# Antibody Fv design against Helicobacter pylori putative Fe(2+) transport protein A

The target, putative Fe(2+) transport protein A from Helicobacter pylori (residues unprefixed): MTLNEAIKDKTYEIVEIANCDEALKKRFLSFGIHEGVQCTLLHSSMKKATLSIKINRIQVALRSHEAQYLIIKESAQE

The starting Fv (heavy chain H:, light chain L:, each numbered sequentially): VH: QVQLQESGPGLVKPSQTLSLTCSFSGFSLSTNGSVVGWIRQPSGKGLEWLAHIYWVDLKFYNPSLKSRLTISKDTSKNQVSLKITSVTAADTAVYFCARIDPANFGTDSWGQGTLVTVSS VL: DIQMTQSTSSLSASVGDRVTITCRASQSIEDLLNWYQQKPGKAVKLLIYWADELQSGVPSRFSGSGSGTDYTLTISSLQQEDFATYFCQQVFTDEYTFGQGTKLEIK

In silico complex, binder last:
């Protein structure tokens, strides 16, 4: 599943960054987004055009067309 | 409480470099989660985004002005600077610095602005 | 560059009126649109982000709507303090652009 399919207040592990352009890769790496990192969905627009996530104690927004490149799995967290 | 204040030269001669400093309080670029940007407004006209800089080494520039703009930060002083080279009368404007919330892309705190006039 | 167009540069209205201000993007911006209020002598104020999300501390008479290329700011019952200039801004790309502004004046 991609980050666009995440559920609010659930924590996920990023398992893959799909092939995307170099500018977006730089943006991801600058935020600490890489394989193995955990993130929590905090907020999304009603139409899911934009997501706000918590990663490494920071809150960042990702546009839906950016988040599609982040492949996730649920974390074992209740 | 978030506050931002612009500091600039007031008057700059054509062809010179305009240097602006944003001093801010109530947040820090050294910890995380803040973005600072520069916007300008010529008298009686609209807002023009110039540049913004993240707490990480990530910067974006207005493409029509990119060759003349340099944004930088001094995290220890809570300052962000903008330089505009080779100024002309078209660069006369009120210059604002502002905080952008990285969690929603909203520019949620603005300075009061500083007028810069380019005149011989 | 994504061009943002506010086709109306000035509006006249009375206290109590319902006011709409429109903004059109040159391409779809997927609801990544903000609205701002500017008054002389005051700091610019964020009203709406993501097309329809109300910023904290903004009165509920302000609302946003639209999708794709066409967006609207609505003030449901105009107050004296709402006479100002209103700007839209796209944040779909990192090269942000503003509309040219709509000035709301007392009739």
């Amino acid at each position: 599943m991609t980050l666009n399919e995440a559920i609010k207040d659930k924590t996920y592990e990023i398992v893959e960054i799909a092939n995307c352009d170099e500018a977006l890769k730089k943006r991801f790496l600058s935020f600490g987004i890489h394989e193995g990192v955990q993130c929590t969905l905090l907020h999304s627009s009603m139409k899911k055009a934009t997501l706000s996530i918590k990663i490494n104690r920071i809150q960042v927004a990702l546009r839906s067309h950016e988040a599609q490149y982040l492949i996730i799995k649920e974390s074992a967290q209740e | 409480q978030v506050q931002l204040q612009e500091s600039g030269p007031g008057l700059v001669k054509p062809s010179q470099t305009l240097s602006l400093t944003c001093s801010f309080s109530g947040f820090s670029l050294s910890t995380n989660g803040s973005v600072v940007g520069w916007i300008r407004q010529p008298s009686g006209k609209g807002l023009e985004w110039l540049a913004h800089i993240y707490w990480v080494d990530l910067k974006f520039y207005n493409p029509s002005l990119k060759s003349r703009l340099t944004i930088s930060k001094d995290t220890s002083k809570n300052q962000v600077s903008l330089k505009i080279t080779s100024v002309t009368a078209a660069d006369t404007a009120v210059y604002f610095c502002a905080r952008i919330d990285p969690a929603n892309f909203g520019t949620d705190s603005w300075g009061q602005g500083t007028l810069v006039t380019v005149s011989s | 560059d994504i061009q943002m167009t506010q086709s109306t540069s000035s509006l006249s209205a009375s206290v109590g009126d319902r006011v709409t201000i429109t903004c059109r993007a040159s391409q779809s911006i997927e609801d990544l649109l903000n609205w701002y209020q500017q008054k002389p002598g005051k700091a610019v104020k964020l009203l709406i982000y993501w097309a329809d999300e109300l910023q904290s501390g903004v009165p509920s008479r302000f609302s946003g709507s639209g999708s794709g290329t066409d967006y609207t700011l609505t003030i449901s019952s105009l107050q004296q303090e709402d006479f100002a200039t209103y700007f839209c801004q796209q944040v779909f790309t990192d090269e942000y652009t503003f509309g040219q502004g709509t000035k709301l004046e007392i009739k």

All structures and binding outcomes described here were computed, and none was measured.

Round 1. The first mutations were H:F105E and L:V91S. H:Phe105 had rested against the target's Thr50, Ala61 and Arg63, and the backbone of L:Val91 had hydrogen-bonded to Arg63. Predicted binding was essentially unchanged, so the starting design remained the baseline. H:Glu105 formed a salt bridge with Arg63, and L:Ser91 kept the backbone bond. The new charge pair may have offset the lost aromatic packing.

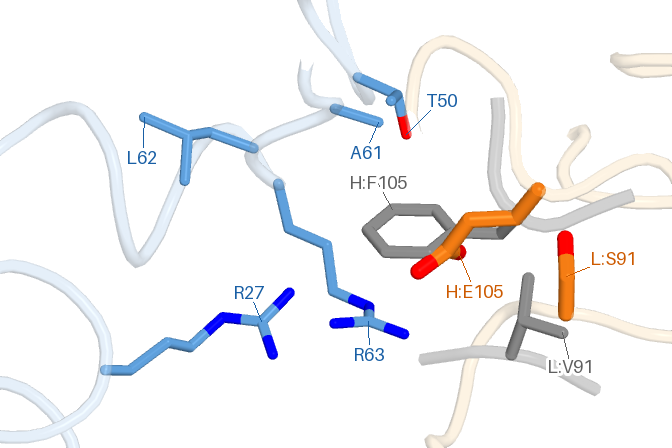
H:F105E and L:V91S with target Arg27, Thr50, Ala61 and Arg63, showing old side chains in gray, new ones in orange and target residues in blue. Only one of the repeated predictions is pictured each time, with dashes for its possible hydrogen bonds; a bond that most other predictions lack is treated as absent in the text.

Round 2. H:L58V was combined with L:E30V and L:E53H. H:Leu58 had packed against Arg27 and Phe31, whereas both glutamates had only grazed the target. Predicted affinity fell sharply, and the baseline was kept. The complex could not be modelled reliably, so contacts offered no explanation and no single mutation could be blamed.

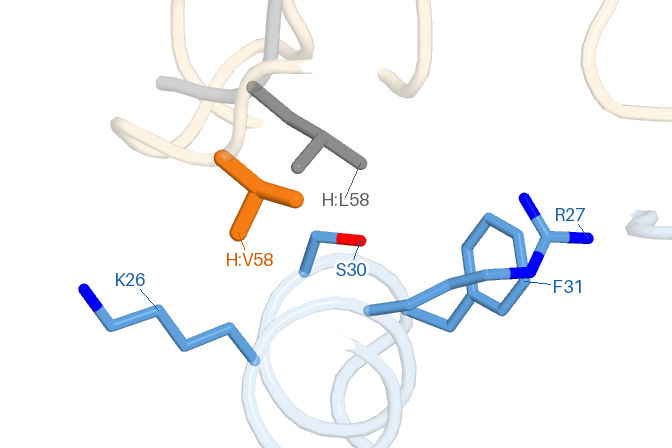
H:L58V with target Lys26, Arg27, Ser30 and Phe31.

Round 3. This round introduced H:W55N, H:P102T and L:V91T. H:Trp55 had covered Phe31, Ile58 and Val60, while H:Pro102 and L:Val91 had made backbone hydrogen bonds to Ala61 and Arg63, respectively. The design came out ahead in the prediction and became the baseline. Both backbone bonds survived, H:Asn55 hydrogen-bonded to Ser30, and H:Thr102 met Phe31. H:Gly33 also gained a backbone-to-backbone bond with Ser30, and H:Val56 reached Leu29. Removing the bulky indole may have let the heavy-chain loops settle against the target helix, although that mutation was not tested alone.

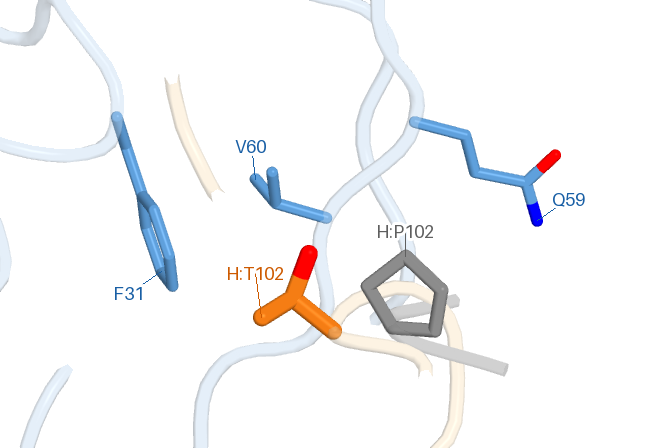
H:P102T with target Phe31, Gln59 and Val60.

Round 4. H:N32F was paired with the reversion H:N55W. H:Asn32 had lain against Ser30 and Phe31, and H:Asn55 had hydrogen-bonded to Ser30. The pair was predicted to impair binding severely and was dropped. H:Phe32 contacted Phe31, Gly32 and Ile58, and H:Trp55 bonded to the Ser30 backbone, but the H:Gly33 bond and the contact between H:Val56 and Leu29 disappeared. Two large rings plausibly crowded the loops away from their close fit.

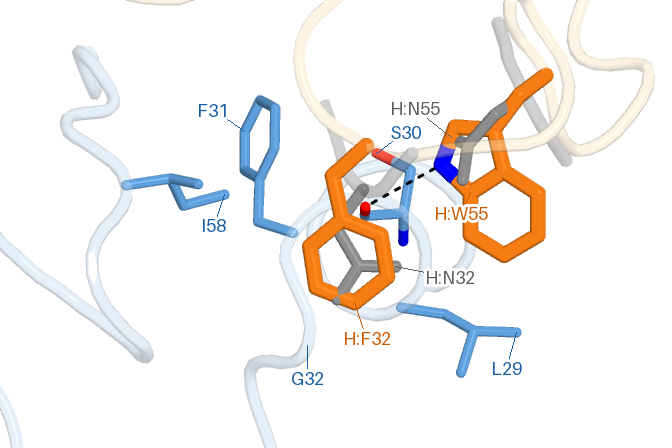
H:N32F and H:N55W with target Leu29, Ser30, Phe31, Gly32 and Ile58.

Round 5. Next came H:N55L, H:F105Y and L:W50Q. H:Asn55 had bonded to Ser30, H:Phe105 had touched Thr50, Ala61 and Arg63, and L:Trp50 had spanned His43, Ser44, Ser45 and Thr50. Predicted binding was reduced, leaving the baseline in place. The Fv shifted on the target, with H:Tyr105 hydrogen-bonding to Arg27 and the Ala61 backbone, and L:Gln50 to Ser45 and Thr50. H:Leu55 found no lasting partner, and the H:Gly33 bond was lost. The added polar contacts apparently did not compensate for the lost hold on Ser30 and the missing indole.

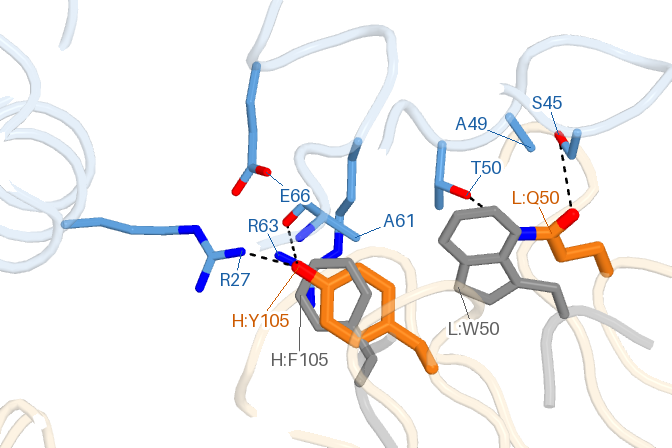
H:F105Y and L:W50Q with target Arg27, Ser45, Thr50, Ala61 and Arg63.

Round 6. H:N32L replaced the asparagine beside Ser30 and Phe31, and L:D94E lengthened an aspartate that had formed salt bridges with Arg27 and Arg63. Predicted affinity stayed about level, and neither mutation was kept. H:Leu32 touched Phe31, Gly32 and Asn56. L:Glu94 bridged only to Arg63 and remained near the like-charged Glu66. Either both changes mattered little or their effects cancelled.

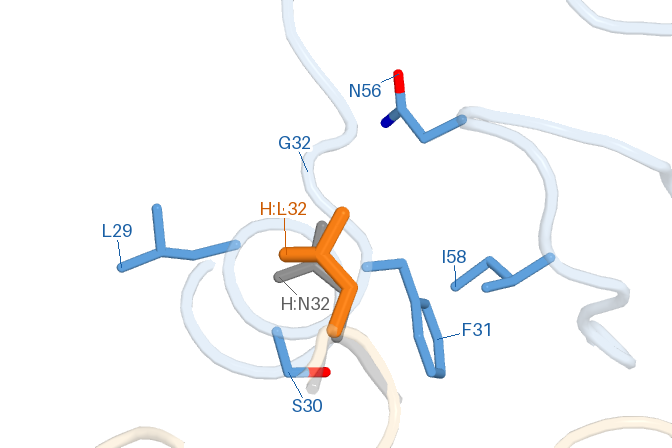
H:N32L with target Ser30, Phe31, Gly32 and Asn56.

Round 7. L:F92Q was tried with L:D94E. L:Phe92 had bonded to Arg63 through its backbone, and L:Asp94 had paired with Arg27 and Arg63. Predicted binding was about unchanged, and the baseline stood. L:Gln92 preserved the backbone bond, and L:Glu94 reached both arginines. The tolerance made chemical sense, since a backbone bond needs no particular side chain and glutamate retains the negative charge.

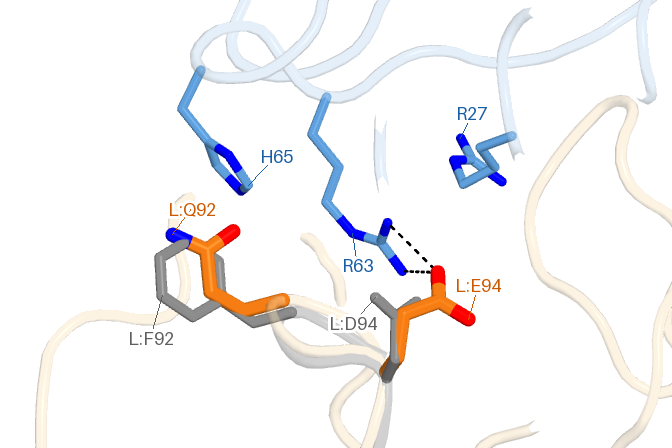
L:F92Q and L:D94E with target Arg27, Arg63 and His65.

Round 8. The mutations were H:F105W, L:T91G and L:F92Y. H:Phe105 had contacted Thr50, Ala61 and Arg63, and both light-chain residues had made backbone bonds to Arg63. The combination came out behind in the prediction and was set aside. Those bonds persisted, while H:Trp105 lay against Arg27, Phe31 and Ala61 and bonded to the Ala61 backbone. The contacts did not clearly explain the decline, though glycine may have loosened the loop holding Arg63.

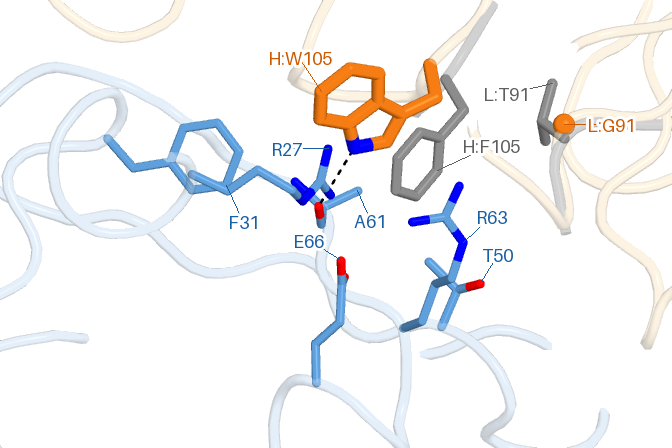
H:F105W and L:T91G with target Arg27, Phe31, Thr50, Ala61 and Arg63.

Round 9. H:D57Q altered a residue whose backbone had bonded to Lys26, and L:W50Y replaced the ring lying across His43, Ser44, Ser45 and Thr50. Together they were expected to reduce affinity greatly and were not retained. The Fv moved, with H:Gln57 only brushing Lys26 and Ser30, while L:Tyr50 touched Ser45 and bonded to Thr50. Both H:Gly33 and H:Asn55 lost their bonds to Ser30. A disturbed fit along the helix was a likely cause, but either mutation could have triggered it.

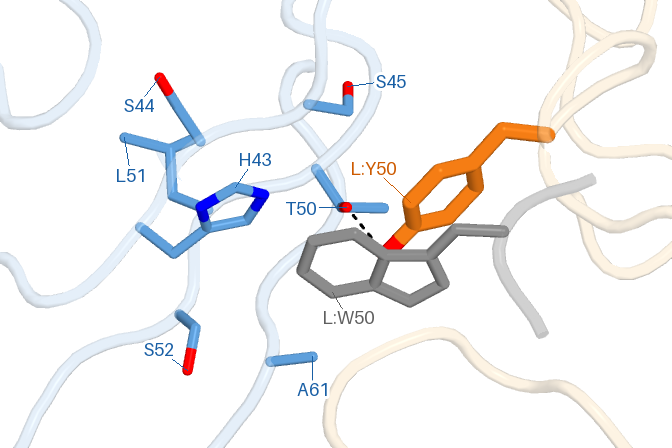
L:W50Y with target His43, Ser44, Ser45 and Thr50.

Round 10. H:T31S accompanied H:N32L. H:Thr31 had made no consistent contact, and H:Asn32 had touched Ser30 and Phe31. Predicted affinity rose, and both mutations entered the baseline. H:Ser31 also lacked a steady partner, while H:Leu32 packed against Phe31 and Asn56. Leucine plausibly suited the nonpolar Phe31 ring. Because it had brought no net gain in round 6, however, either L:D94E had masked a benefit there or H:Ser31 helped indirectly here.

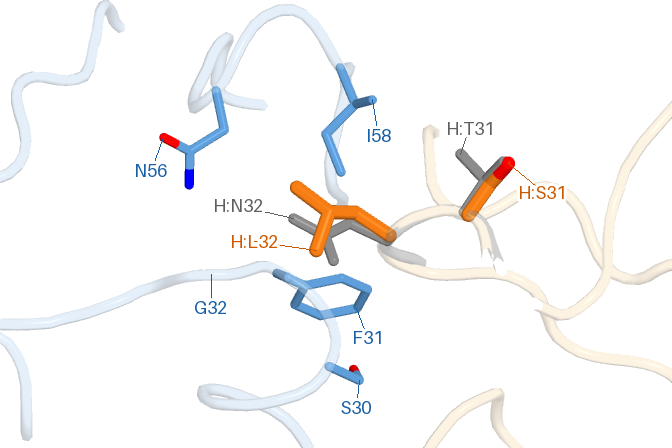
H:T31S and H:N32L with target Ser30, Phe31, Gly32 and Asn56.

Round 11. H:T102V and H:F105W both changed the third heavy-chain loop. H:Thr102 had touched Phe31 and bonded to the backbones of Gln59 and Ala61, and H:Phe105 had contacted Arg27, Thr50, Ala61 and Arg63. Predicted binding was improved, making this the baseline. H:Val102 gave up the Gln59 bond but kept its other contacts. H:Trp105 packed against Arg27, Phe31 and Ala61 and bonded to the Ala61 backbone. The pair probably enclosed Phe31 in more nonpolar surface, with the indole supplying a hydrogen-bond donor that phenylalanine lacks. The contrast with round 8 suggested that tryptophan's value depended on its neighbours.

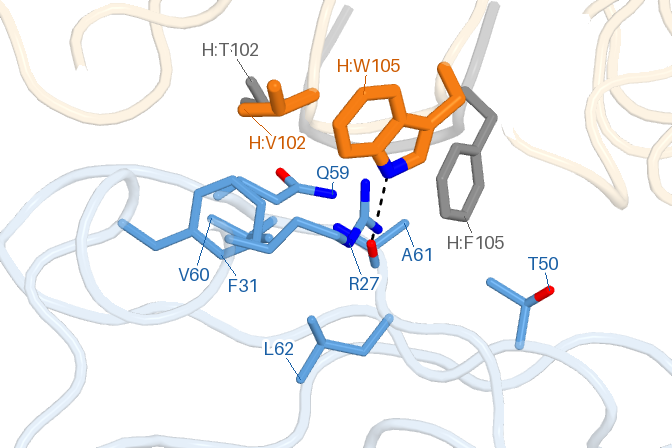
H:T102V and H:F105W with target Arg27, Phe31, Thr50, Gln59 and Ala61.

Round 12. H:V56S and H:L58D made two nonpolar positions polar. H:Val56 had rested on Lys26, Leu29 and Ser30, and H:Leu58 on Ala23, Lys26 and Arg27. The variant came out far behind in the prediction and was discarded. H:Ser56 bonded to Ser30 and H:Asp58 formed a salt bridge with Arg27, but H:Asn55 and H:Tyr54 lost their bonds to those same residues. This helix face seemed to favor nonpolar cover despite its charge, as lysine and arginine have long hydrocarbon stems.

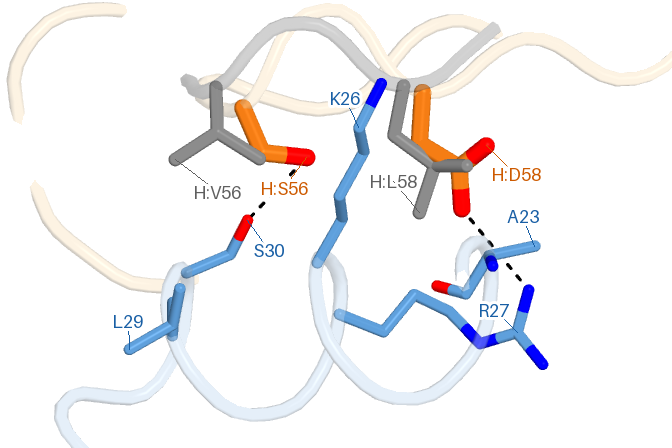
H:V56S and H:L58D with target Ala23, Lys26, Arg27, Leu29 and Ser30.

Round 13. The light chain received L:E53S and L:F92N. L:Glu53 had no stable partner, and L:Phe92 had made its backbone bond to Arg63. The prediction put the variant roughly level with the baseline, which was retained. L:Ser53 only skimmed Lys48, and L:Asn92 maintained the bond. Neither original side chain appeared essential.

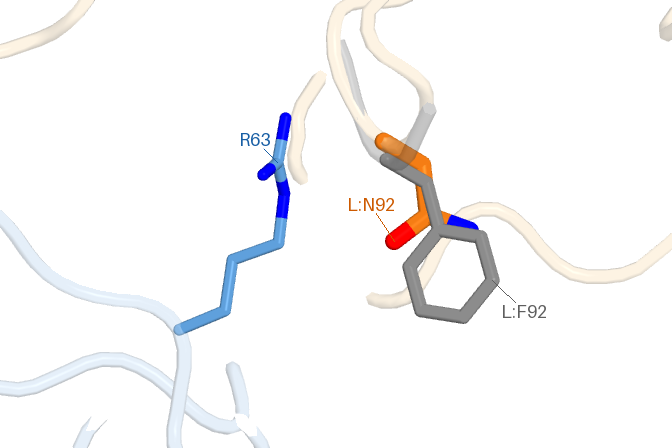
L:F92N with target Arg63.

Round 14. Tyrosines were introduced by H:V102Y and L:F92Y. H:Val102 had touched Phe31 and paired with the Ala61 backbone, and L:Phe92 had bonded to Arg63. Predicted affinity fell, so neither was carried forward. Those contacts remained and H:Tyr102 added a bond to Ser30, but H:Asn55 lost its own bond there and H:Trp105 left Phe31. The larger residue at H:102 may have competed with its neighbours, though a cost from L:Tyr92, also present in round 8, could not be excluded.

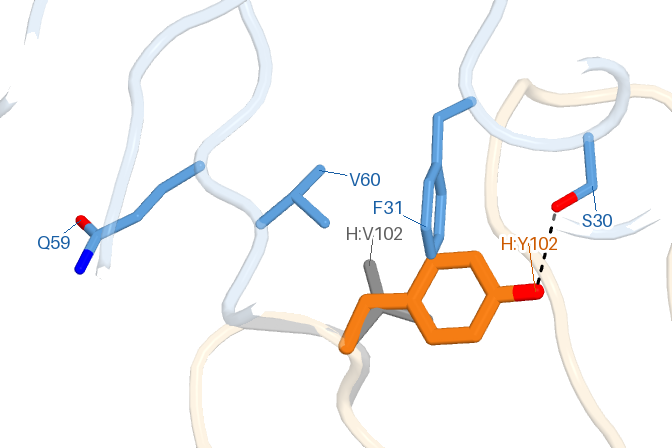
H:V102Y with target Ser30, Phe31, Gln59 and Val60.

Round 15. This round combined H:L32F, H:N55W and H:V102P. H:Leu32 had touched Phe31, Gly32 and Asn56, H:Asn55 had held Ser30, and H:Val102 had engaged Phe31 and Ala61. Predicted binding was greatly reduced, and the baseline stayed. H:Phe32 now lay against Ile58, H:Trp55 covered Ser30 and Phe31, and H:Pro102 kept only the Ala61 backbone bond. As in round 4, H:Gly33 lost its Ser30 bond and H:Val56 left Leu29, again suggesting too much bulk beside the helix.

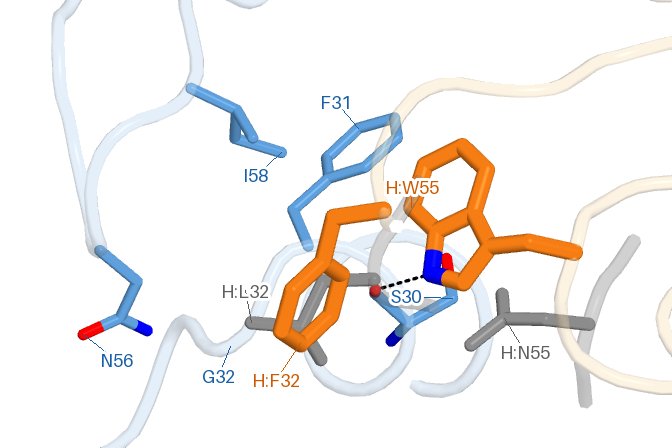
H:L32F and H:N55W with target Ser30, Phe31, Gly32, Asn56 and Ile58.

Round 16. H:V102M was paired with H:W105V. Both old residues had touched Phe31 and bonded to the Ala61 backbone, and H:Trp105 had also lain against Arg27. The mutations were predicted to impair binding heavily and were rejected. H:Met102 reproduced the valine's contacts, whereas H:Val105 scarcely reached Ala61. Losing the indole's packing and hydrogen bond was the likelier cause, although methionine's effect was not separated.

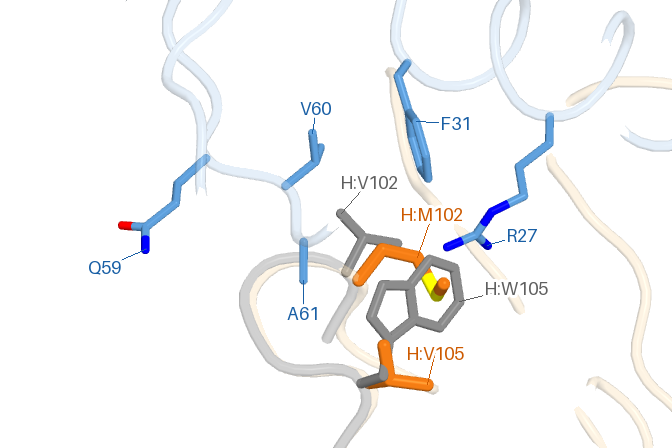
H:V102M and H:W105V with target Arg27, Phe31, Gln59, Val60 and Ala61.

Round 17. H:L58Y, H:N104M and L:T93Y were made together. H:Leu58 had packed against Ala23, Lys26 and Arg27, while H:Asn104 had grazed Ala61 and L:Thr93 had grazed Arg63. Predicted affinity fell steeply, and the baseline was kept. H:Tyr58 retained the leucine's partners, but neither other new residue held a contact. H:Val56 lost its packing with Lys26, and H:Asp57 its backbone bond there. The tyrosine may have displaced that loop, or the other enlarged residues may have strained their own loops.

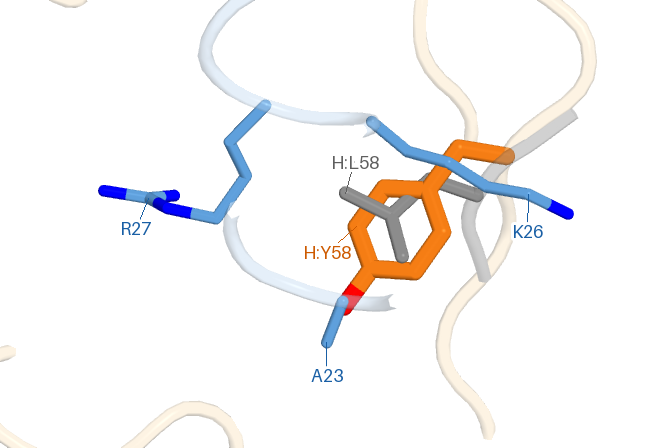
H:L58Y with target Ala23, Lys26 and Arg27.

Round 18. The mutations were H:Y54H, H:D57Q and H:W105Y. H:Tyr54 had bonded to Arg27 and touched Phe31, H:Asp57 had held Lys26 by a salt bridge and a backbone bond, and H:Trp105 had contacted Arg27, Phe31 and Ala61. The set was expected to reduce affinity substantially and was not adopted. H:His54 turned to Ser30, H:Gln57 kept only the backbone bond, and H:Tyr105 bonded to Arg27 and the Ala61 backbone. Neither new ring packed against Phe31, which together with the missing salt bridge probably accounted for the decline.

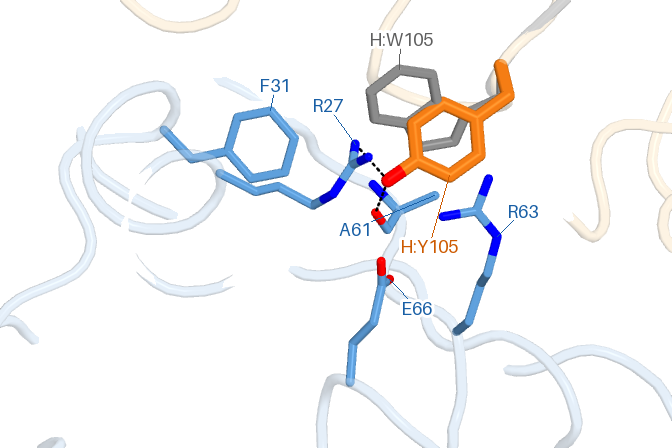
H:W105Y with target Arg27, Phe31, Ala61 and Arg63.

The best design overall was the baseline from round 11, which came out far ahead of the start in the prediction and had a confidently modelled interface. It carried H:T31S, H:N32L, H:W55N, H:P102V, H:F105W and L:V91T.

Its sequence: VH: QVQLQESGPGLVKPSQTLSLTCSFSGFSLSSLGSVVGWIRQPSGKGLEWLAHIYNVDLKFYNPSLKSRLTISKDTSKNQVSLKITSVTAADTAVYFCARIDVANWGTDSWGQGTLVTVSS VL: DIQMTQSTSSLSASVGDRVTITCRASQSIEDLLNWYQQKPGKAVKLLIYWADELQSGVPSRFSGSGSGTDYTLTISSLQQEDFATYFCQQTFTDEYTFGQGTKLEIK

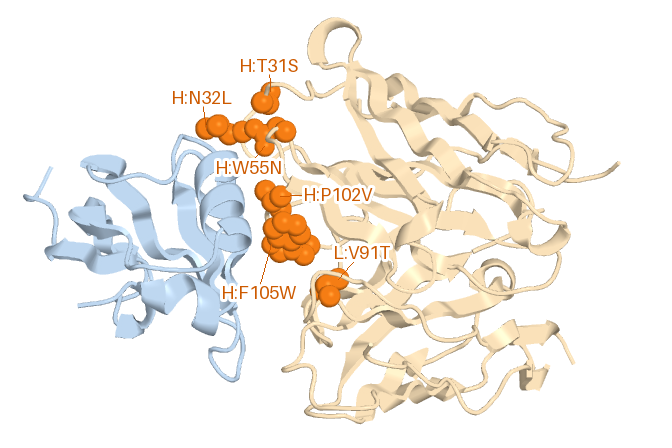
The final complex, with the target in pale blue, the binder in pale orange and side chains that differ from the start as orange spheres.

The predictions favored a close heavy-chain fit along the target helix from Ala23 to Phe31. Phe31 was best surrounded by aliphatic residues at H:32 and H:102, together with H:Tyr54 and H:Trp105, which also engaged Arg27. Ser30 suited the small, polar H:Asn55 and the backbone of H:Gly33. Modest nonpolar side chains at H:56 and H:58 covered the helix, with the acidic H:Asp57 beside Lys26.

On the target's strands, the favored designs bonded to the Ala61 backbone through H:102 and H:105 and laid L:Trp50 over His43 and Thr50. They held Arg63 with the backbones of L:91 and L:92 and an acid at L:94. Glutamine or asparagine at L:92, serine at L:53 and glutamate at L:94 appeared tolerated.

The predictions disfavored large rings at H:32 and H:55 together, polar residues at H:56 and H:58 together, and tyrosine at H:58 or H:102. They also went against variants that removed the charge at H:57, replaced H:Tyr54, H:Trp105 or L:Trp50, or put glycine at L:91. Since every round changed several residues, these preferences were inferred from combinations. Across them, added hydrogen bonds or salt bridges did not rescue predicted binding when the fit around Ser30 and Phe31 was disturbed.